# Mutating a minibinder against a cyanobacterial plasmid stabilization protein

Target, a plasmid stabilization system protein from Cyanobacteriota: MRVTYLSVAVLDLAEIRSYIAVDTPDTAQQIGNQLAQAINRLSTFPNLGKPGRVEGTRELITPKLGRTAYVIVYRIRLERIEVLRVLSGMRDIDQILEEEFPNEEN

Starting minibinder, 73 residues: DEEEDEEFIEGLLFIDDFMFGDNPDEELLIEFDSLEEFERIVDSFKKYIERNGPSPKYIAVYKKLLKQLKRAQ

Computed backbone of the complex, before any changes:
């Protein structure tokens, strides 16, 4: 299946690269390779992630890459994988997704 | 805004270099909010190449964006 990215997911990736590259540019390249490998597996195995916090989404949690794991929030369409967000495990992901997709129970 | 566009362009280069793996036939597909935003990013990428100099990687990503823009028009 083809992989597409929302604009905000591209910015998530740029932020990750920029954050890591401040200290160790070679580490940013290595983590980028590992993130790419994780996302690319979704083209072959769309259900590799678990059902996501937001209805209709899935979440692929990477192994620890450097100091943290990453959460790839994605959606399966008929003929493509849509990457919605790529979020560092050091962030408050529950809050980020709750603000973007408010839950009526709150 | 040159600084915000440069950040996005660096994200695109990050995606292409690491996200598409060993499949060279896979196109870089970005879902922009509008055609205007897409056109602005493509123009900003051209300026990025002028500032930083051409390289095979920069040209390849720019061509992928142009191909996607032409299909959106």
């Amino acid at each position: 299946m083809r992989v597409t990215y929302l604009s905000v997911a591209v910015l998530d990736l740029a932020e990750i690269r920029s954050y890591i590259a401040v200290d160790t540019p070679d580490t940013a390249q290595q983590i980028g390779n590992q993130l790419a490998q994780a996302i690319n597996r979704l083209s072959t195995f769309p259900n590799l992630g678990k059902p996501g916090r937001v209805e209709g989404t899935r979440e692929l949690i990477t192994p620890k890459l450097g100091r943290t794991a990453y959460v790839i929030v994605y959606r399966i369409r008929l003929e493509r994988i849509e990457v919605l967000r790529v979020l560092s495990g050091m962030r408050d992901i529950d809050q980020i997704l709750e603000e973007e997709f408010p839950n009526e129970e709150n | 805004d040159e600084e915000e566009d440069e950040e996005f362009i660096e994200g695109l280069l990050f995606i292409d270099d690491f996200m598409f793996g060993d499949n060279p036939d896979e196109e870089l597909l970005i879902e922009f909010d509008s055609l205007e935003e897409f056109e602005r990013i493509v123009d900003s990428f051209k300026k990025y190449i002028e500032r930083n100099g051409p390289s095979p990687k920069y040209i390849a990503v720019y061509k992928k964006l142009l191909k996607q823009l032409k299909r959106a028009q």

The site spans two target helices and a neighboring strand. The binder's first helix lays Phe8, Leu12, Phe14, Ile15, Phe18 and Met19 across a largely nonpolar surface that includes target Val10, Leu11, Leu13, Gly32 and Ala36. In the following binder loop, Leu29 and Glu31 form backbone hydrogen bonds with target Tyr5, near the target's positively charged Arg2 and Arg80.

All structures and binding effects described here are computed, and none has been measured. Each round mutates the parent sequence, meaning the best design so far.

## Round 1: Glu7Lys

Binder Glu7, in the first helix, grazes target Ala14 and Glu15. With lysine there, predicted affinity is about the same, and the parent sequence stays. Lys7 rests against target Leu11, Ala14 and Glu15, but the opposite charges form no steady salt bridge.

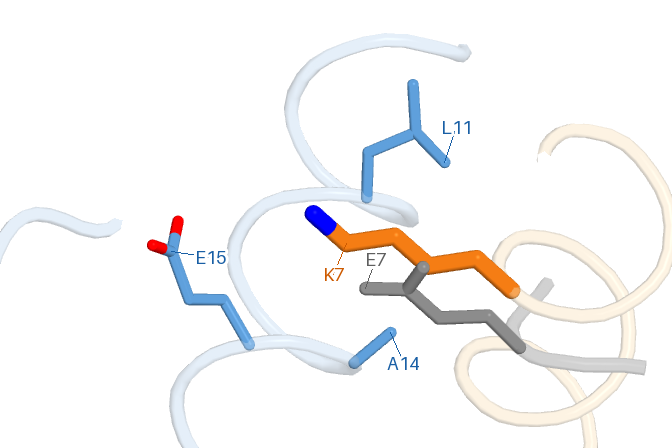
Glu7Lys, with the old side chain in gray, the new one in orange, and target Leu11, Ala14 and Glu15 in blue. Only one of the repeated predictions is pictured each time, with dashes for its possible hydrogen bonds; some don't hold up in repeat predictions, and the text doesn't count them.

## Round 2: Glu7Tyr

The same lightly engaged glutamate becomes an aromatic tyrosine. Predicted binding is essentially unchanged, so Glu7 remains. The tyrosine meets target Ala14 and Glu15 and hydrogen-bonds to the latter's backbone, perhaps only replacing a bond to water.

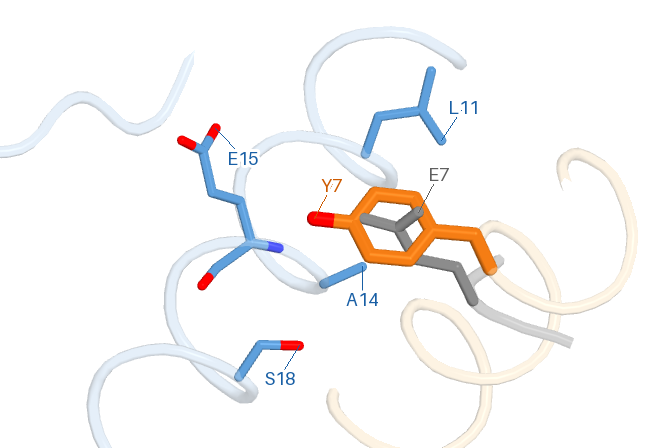
Glu7Tyr beside target Leu11, Ala14, Glu15 and Ser18.

## Round 3: Glu7Val

A small, nonpolar valine replaces Glu7 beside target Ala14 and Glu15. Predicted affinity holds level, and the mutation is set aside. Val7 only brushes target Leu11 and Ala14. Such different side chains performing alike suggests that this position contributes little.

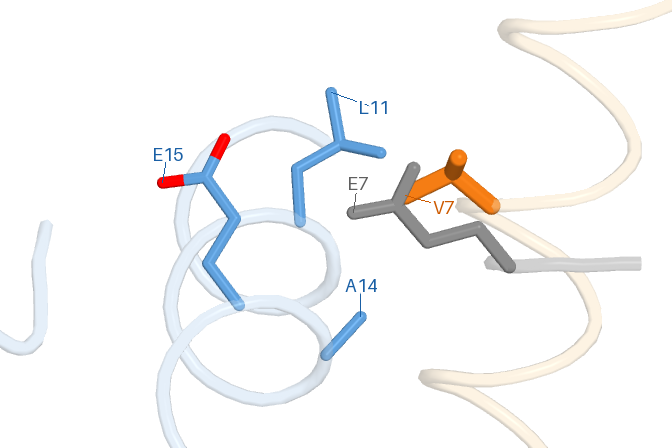
Glu7Val with target Leu11, Ala14 and Glu15.

## Round 4: Phe18Met

Phe18, in the binder's first helix, lies against target Gln29, Gly32 and Asn33. Changing it to methionine is predicted to strengthen binding, and Met18 enters the parent sequence. It keeps the Gly32 contact and reaches target Leu13 and Ala36. A flexible, unbranched chain probably fits between the target helices better than a rigid ring.

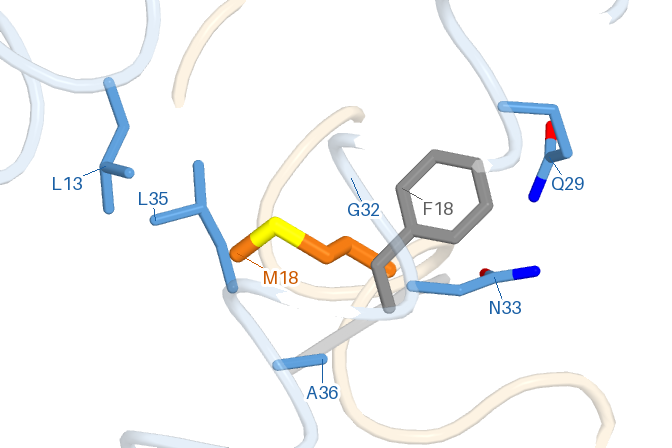
Phe18Met among target Leu13, Gln29, Gly32, Asn33 and Ala36.

## Round 5: Glu26Gln

Binder loop residue Glu26, which has no steady target contact, becomes neutral glutamine. Predicted affinity is higher, and the mutation is carried forward.

Gln26 only skims target Asn40. Elsewhere, binder Glu10 gains a salt bridge with target Arg17, and the Met18 backbone hydrogen-bonds to target Gln29 and Asn33. Met18 also leaves target Gly32, and binder Ile15 leaves target Tyr5. The benefit may therefore be indirect.

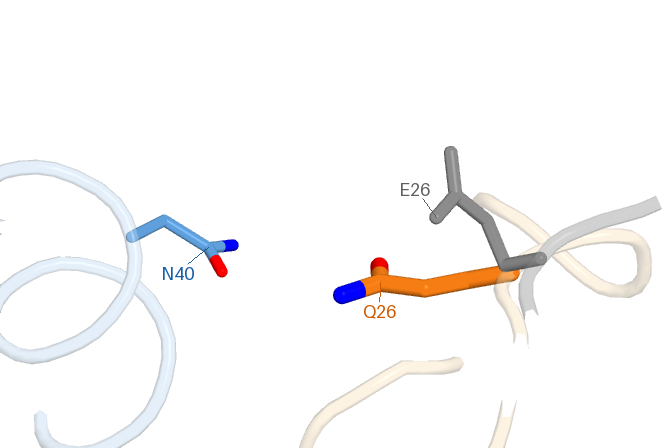
Glu26Gln near target Asn40.

## Round 6: Met18Leu

Binder Met18 now touches target Ala28 and Gln29, alongside its backbone hydrogen bonds. Leucine in its place is predicted to weaken binding, so methionine stays. Leu18 contacts target Gly32 and Asn33 without those bonds, while binder Met19 loses target Leu13, Gly32 and Leu35. Branching may disturb how this turn of the helix sits.

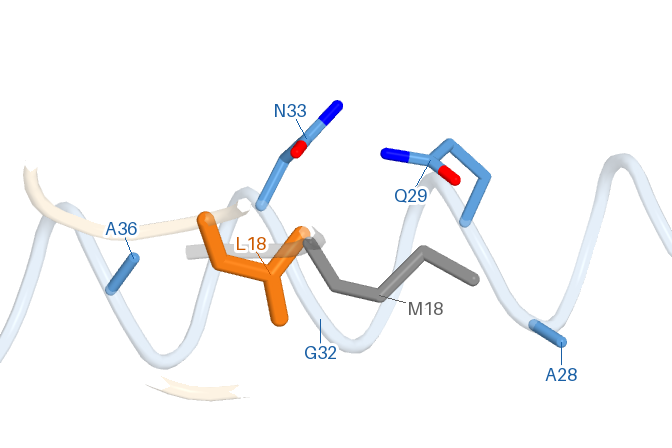
Met18Leu with target Ala28, Gln29, Gly32 and Asn33.

## Round 7: Asp22Val

Asp22, at the end of the binder's first helix, makes no lasting contact with the target. Mutation to valine gives higher predicted affinity and a new parent sequence. Val22 settles against target Ala36, Gln37 and Asn40, plausibly extending the helix's nonpolar face where a charge would be costly to bury. Binder Met18 trades its backbone bonds for renewed contact with target Leu13 and Gly32, and Ile15 regains target Tyr5.

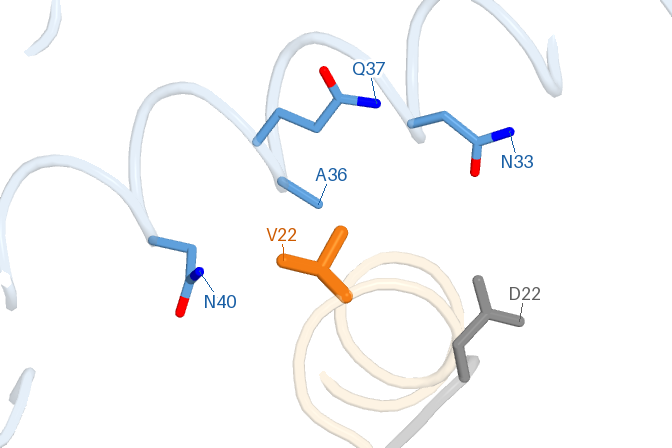
Asp22Val, with the old binder laid onto the new pose, beside target Ala36, Gln37 and Asn40.

## Round 8: Met19Ile

Binder Met19, a first-helix residue touching target Ala36, becomes isoleucine. Predicted affinity is lower, and the mutation is dropped. Ile19 holds no steady target contact, suggesting that the shorter, branched chain cannot span the gap.

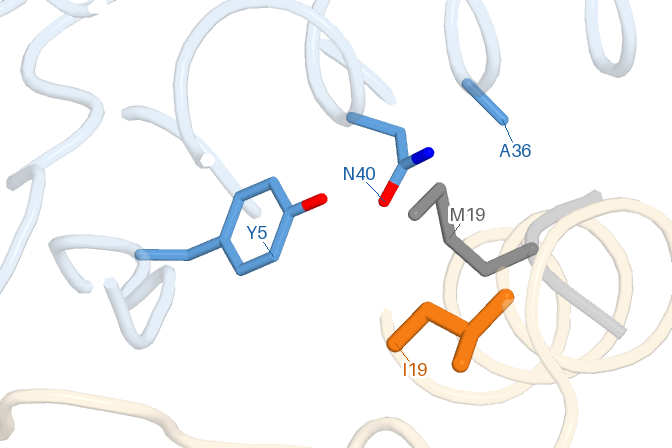
Met19Ile with target Tyr5, Ala36 and Asn40.

## Round 9: Asp1Asn, Glu10Gln and Arg71Glu

Asp1, at the binder's tip, has no steady target contact. Glu10, in the first helix, grazes target Arg17, and Arg71, in the third, sits near the like-charged target Arg2. Together, Asp1Asn, Glu10Gln and Arg71Glu are predicted to strengthen binding, and all three join the parent sequence.

Glu71 forms a salt bridge with target Arg2, while Asn1 remains unengaged and Gln10 brushes target Ala14. Turning repulsion into attraction is a plausible explanation, but no variant isolates it.

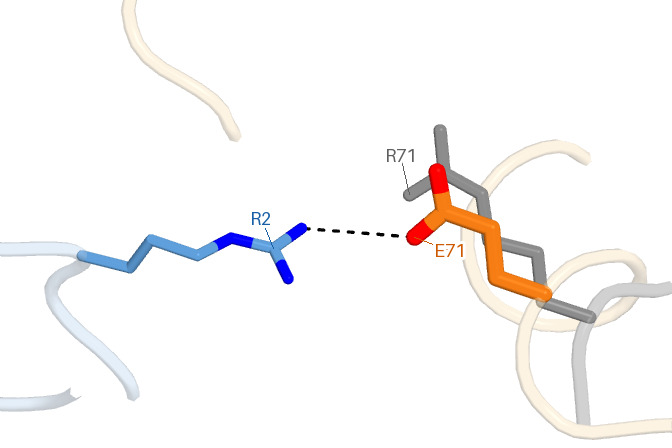
Arg71Glu beside target Arg2.

## Round 10: Phe8Trp

Phe8, early in the binder's first helix, covers target Ser7, Val10 and Leu11. With tryptophan, predicted affinity is much lower, and Phe8 is retained. Trp8 keeps target Val10 and Leu11 but loses Ser7. The larger ring may fit poorly, though that lost contact hardly explains so large a drop.

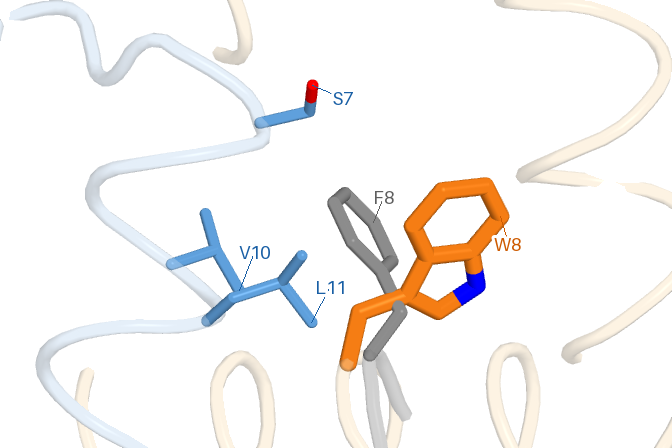
Phe8Trp against target Ser7, Val10 and Leu11.

## Round 11: Met19Phe, Ile30Phe and Glu71Lys

Phenylalanine replaces both binder Met19, which touches target Ala36 and Asn40, and loop residue Ile30, which skims target Tyr5, Ser7 and Val10. Lysine replaces Glu71, the partner of target Arg2. The combination is predicted to weaken binding greatly and is discarded.

Phe19 meets target Ala36 and Ile39, Phe30 meets target Tyr5, and Lys71 makes no salt bridge. Added bulk and lost charge pairing could both contribute.

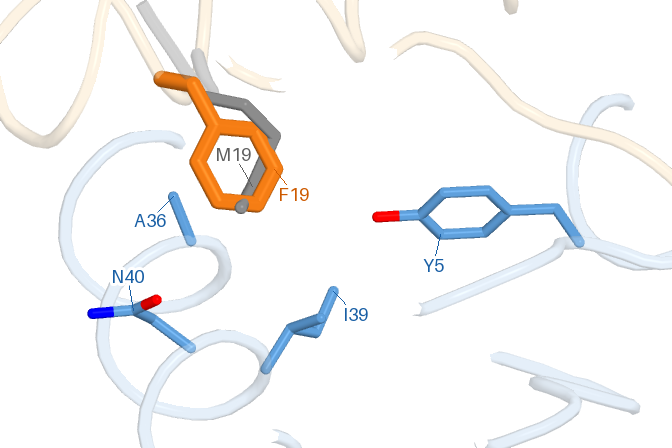
Met19Phe with target Tyr5, Ala36, Ile39 and Asn40.

## Round 12: Leu29Met, Ile30Ala and Glu37Ala

Binder Leu29, lying along target Arg2 and Thr4, becomes methionine. Alanine replaces its lightly engaged neighbor Ile30 and second-helix Glu37, which grazes target Ser7. Predicted affinity is far lower, leaving the parent sequence unchanged.

Met29 preserves leucine's contacts, Ala30 still brushes target Tyr5 and Val10, and Ala37 has no steady partner. The bridge from binder Glu71 to target Arg2 disappears. The loop may have lost support, but the three effects cannot be separated.

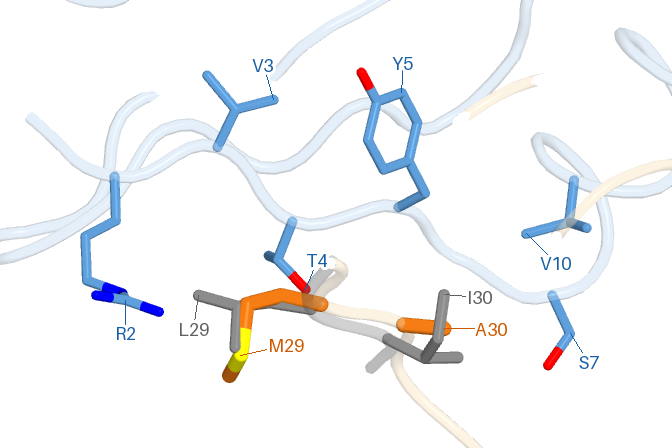
Leu29Met and Ile30Ala along target Arg2, Thr4, Tyr5, Ser7 and Val10.

## Round 13: Gly11Ala

Gly11, in the binder's first helix, lightly touches target Val10 and Ala14. Alanine here is predicted to weaken binding sharply, so glycine stays. Ala11 also grazes target Leu11, while binder Phe14 loses target Leu13 and Ile15 loses target Tyr5. Although alanine generally stabilizes helices, its methyl group probably wedges these surfaces apart, and new polar contacts elsewhere do not compensate.

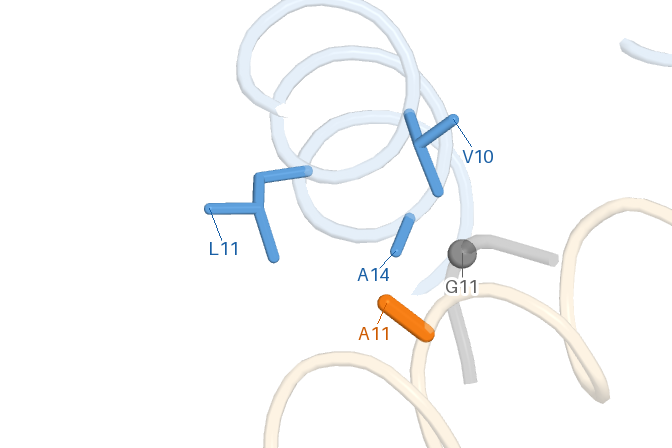
Gly11Ala facing target Val10, Leu11 and Ala14.

## Round 14: Met19Arg

Binder Met19, against target Ala36 and Asn40, becomes a long, charged arginine. Predicted affinity is lower, and the parent sequence stands. Arg19 makes only glancing contact with Ala36, and binder Glu71 loses its bridge to target Arg2. Length alone seems insufficient at this partly nonpolar spot.

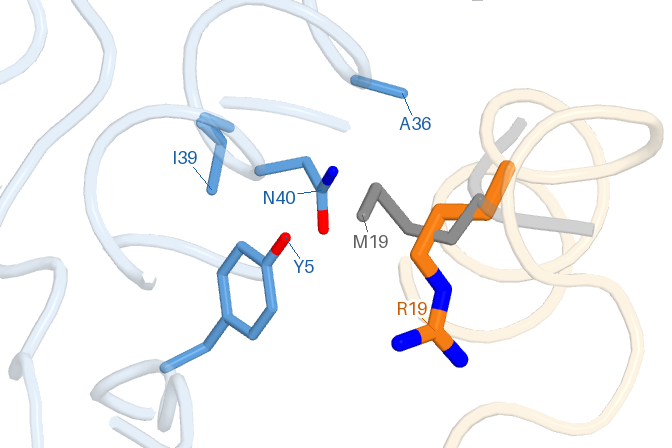
Met19Arg near target Tyr5, Ala36, Ile39 and Asn40.

## Round 15: Ile15Val

Ile15 sits at the center of the binder's contact helix, touching target Tyr5, Val10 and Leu13. Shortening it to valine makes predicted affinity much lower, and isoleucine is kept. Val15 no longer reaches Tyr5, binder Met19 and Val22 lose target Asn40, and binder Glu27 loses its salt bridge to target Arg2. One carbon apparently helps seat the wider interface.

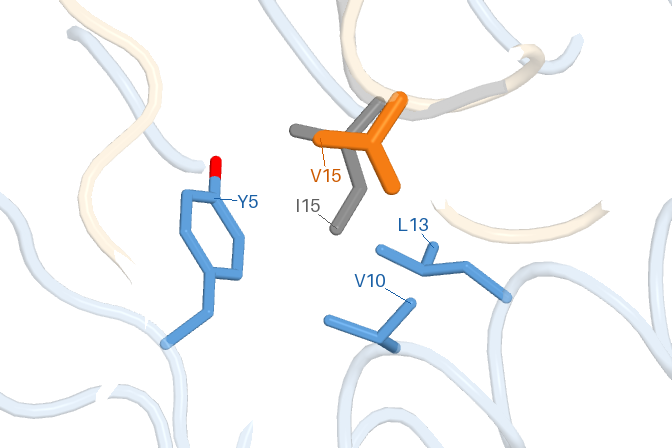
Ile15Val with target Tyr5, Val10 and Leu13.

## Round 16: Asp17Ser

Serine replaces binder Asp17, a first-helix residue without a steady target partner. There is no appreciable change in predicted affinity, and Asp17 remains. Ser17 is equally unengaged, which likely explains the tolerance.

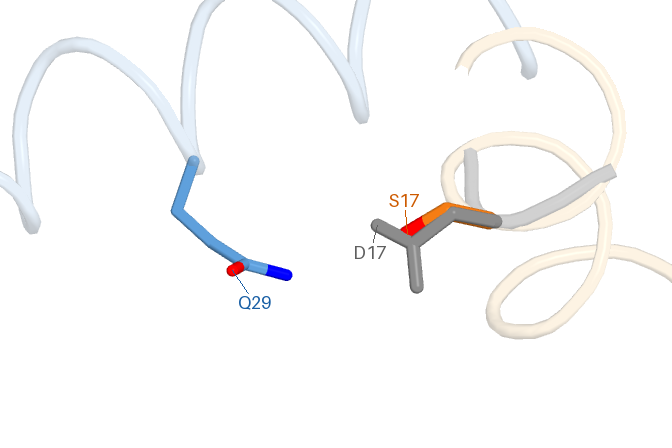
Asp17Ser shown with target Gln29.

## Round 17: Met18Phe

Binder Met18, nestled against target Leu13, Gly32 and Ala36, reverts to phenylalanine. This is predicted to weaken binding substantially and is not adopted. The ring returns to target Gln29, Gly32 and Asn33, and binder Glu71 loses its salt bridge. Polar contacts appear elsewhere, but reaching target Leu13 and Ala36 seems to matter more, consistent with round 4.

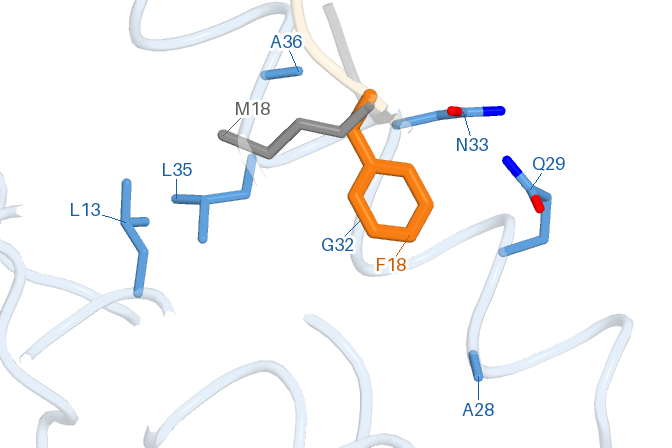
Met18Phe among target Leu13, Gln29, Gly32, Asn33 and Ala36.

## Round 18: Met19Ile

Isoleucine replaces Met19 in the current parent sequence, where the methionine touches target Ala36 and Asn40. Predicted affinity is far lower, so Met19 stays. As in round 8, Ile19 finds no steady contact, supporting the idea that it lacks reach.

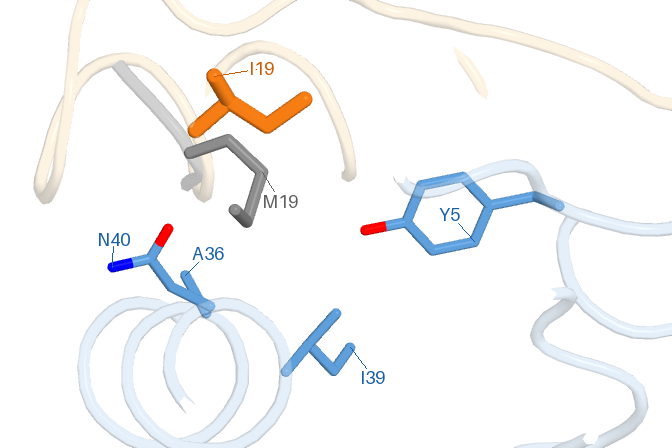
Met19Ile beside target Tyr5, Ala36, Ile39 and Asn40.

## The final design

The best design comes from round 9 and carries Asp1Asn, Glu10Gln, Phe18Met, Asp22Val, Glu26Gln and Arg71Glu. Its predicted affinity is far higher than the starting design's, and its interface is modelled with confidence.

Final sequence: NEEEDEEFIQGLLFIDDMMFGVNPDQELLIEFDSLEEFERIVDSFKKYIERNGPSPKYIAVYKKLLKQLKEAQ

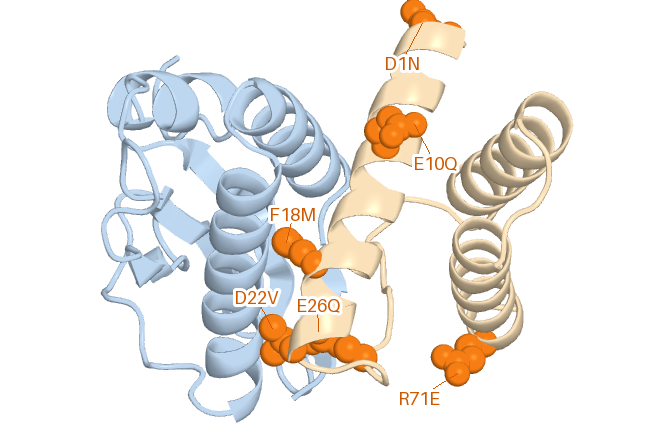
The final complex, with the target in pale blue, the binder in pale orange, and side chains that differ from the start as orange spheres.

## What this target wants from a binder

The predictions favor a closely fitted nonpolar helix. Around target Val10, Leu11 and Leu13, that means binder Phe8, Gly11 and Ile15, flanked by the untested Leu12 and Phe14. Toward target Ala36, they favor flexible methionines at binder positions 18 and 19 and a compact, nonpolar valine at 22.

Along the target strand, the favored design keeps the backbone bonds from binder Leu29 and Glu31 to target Tyr5, with neutral glutamine earlier in the loop at 26. Acidic side chains meet the target's arginines: binder Glu27 and Glu71 pair with Arg2, and Glu31 with Arg80, although none is tested alone.

Binder positions 7 and 17 tolerate the mutations tried without gain. The predictions argue against enlarging positions 8 or 11, shortening 15, placing leucine or phenylalanine at 18, and placing isoleucine or arginine at 19.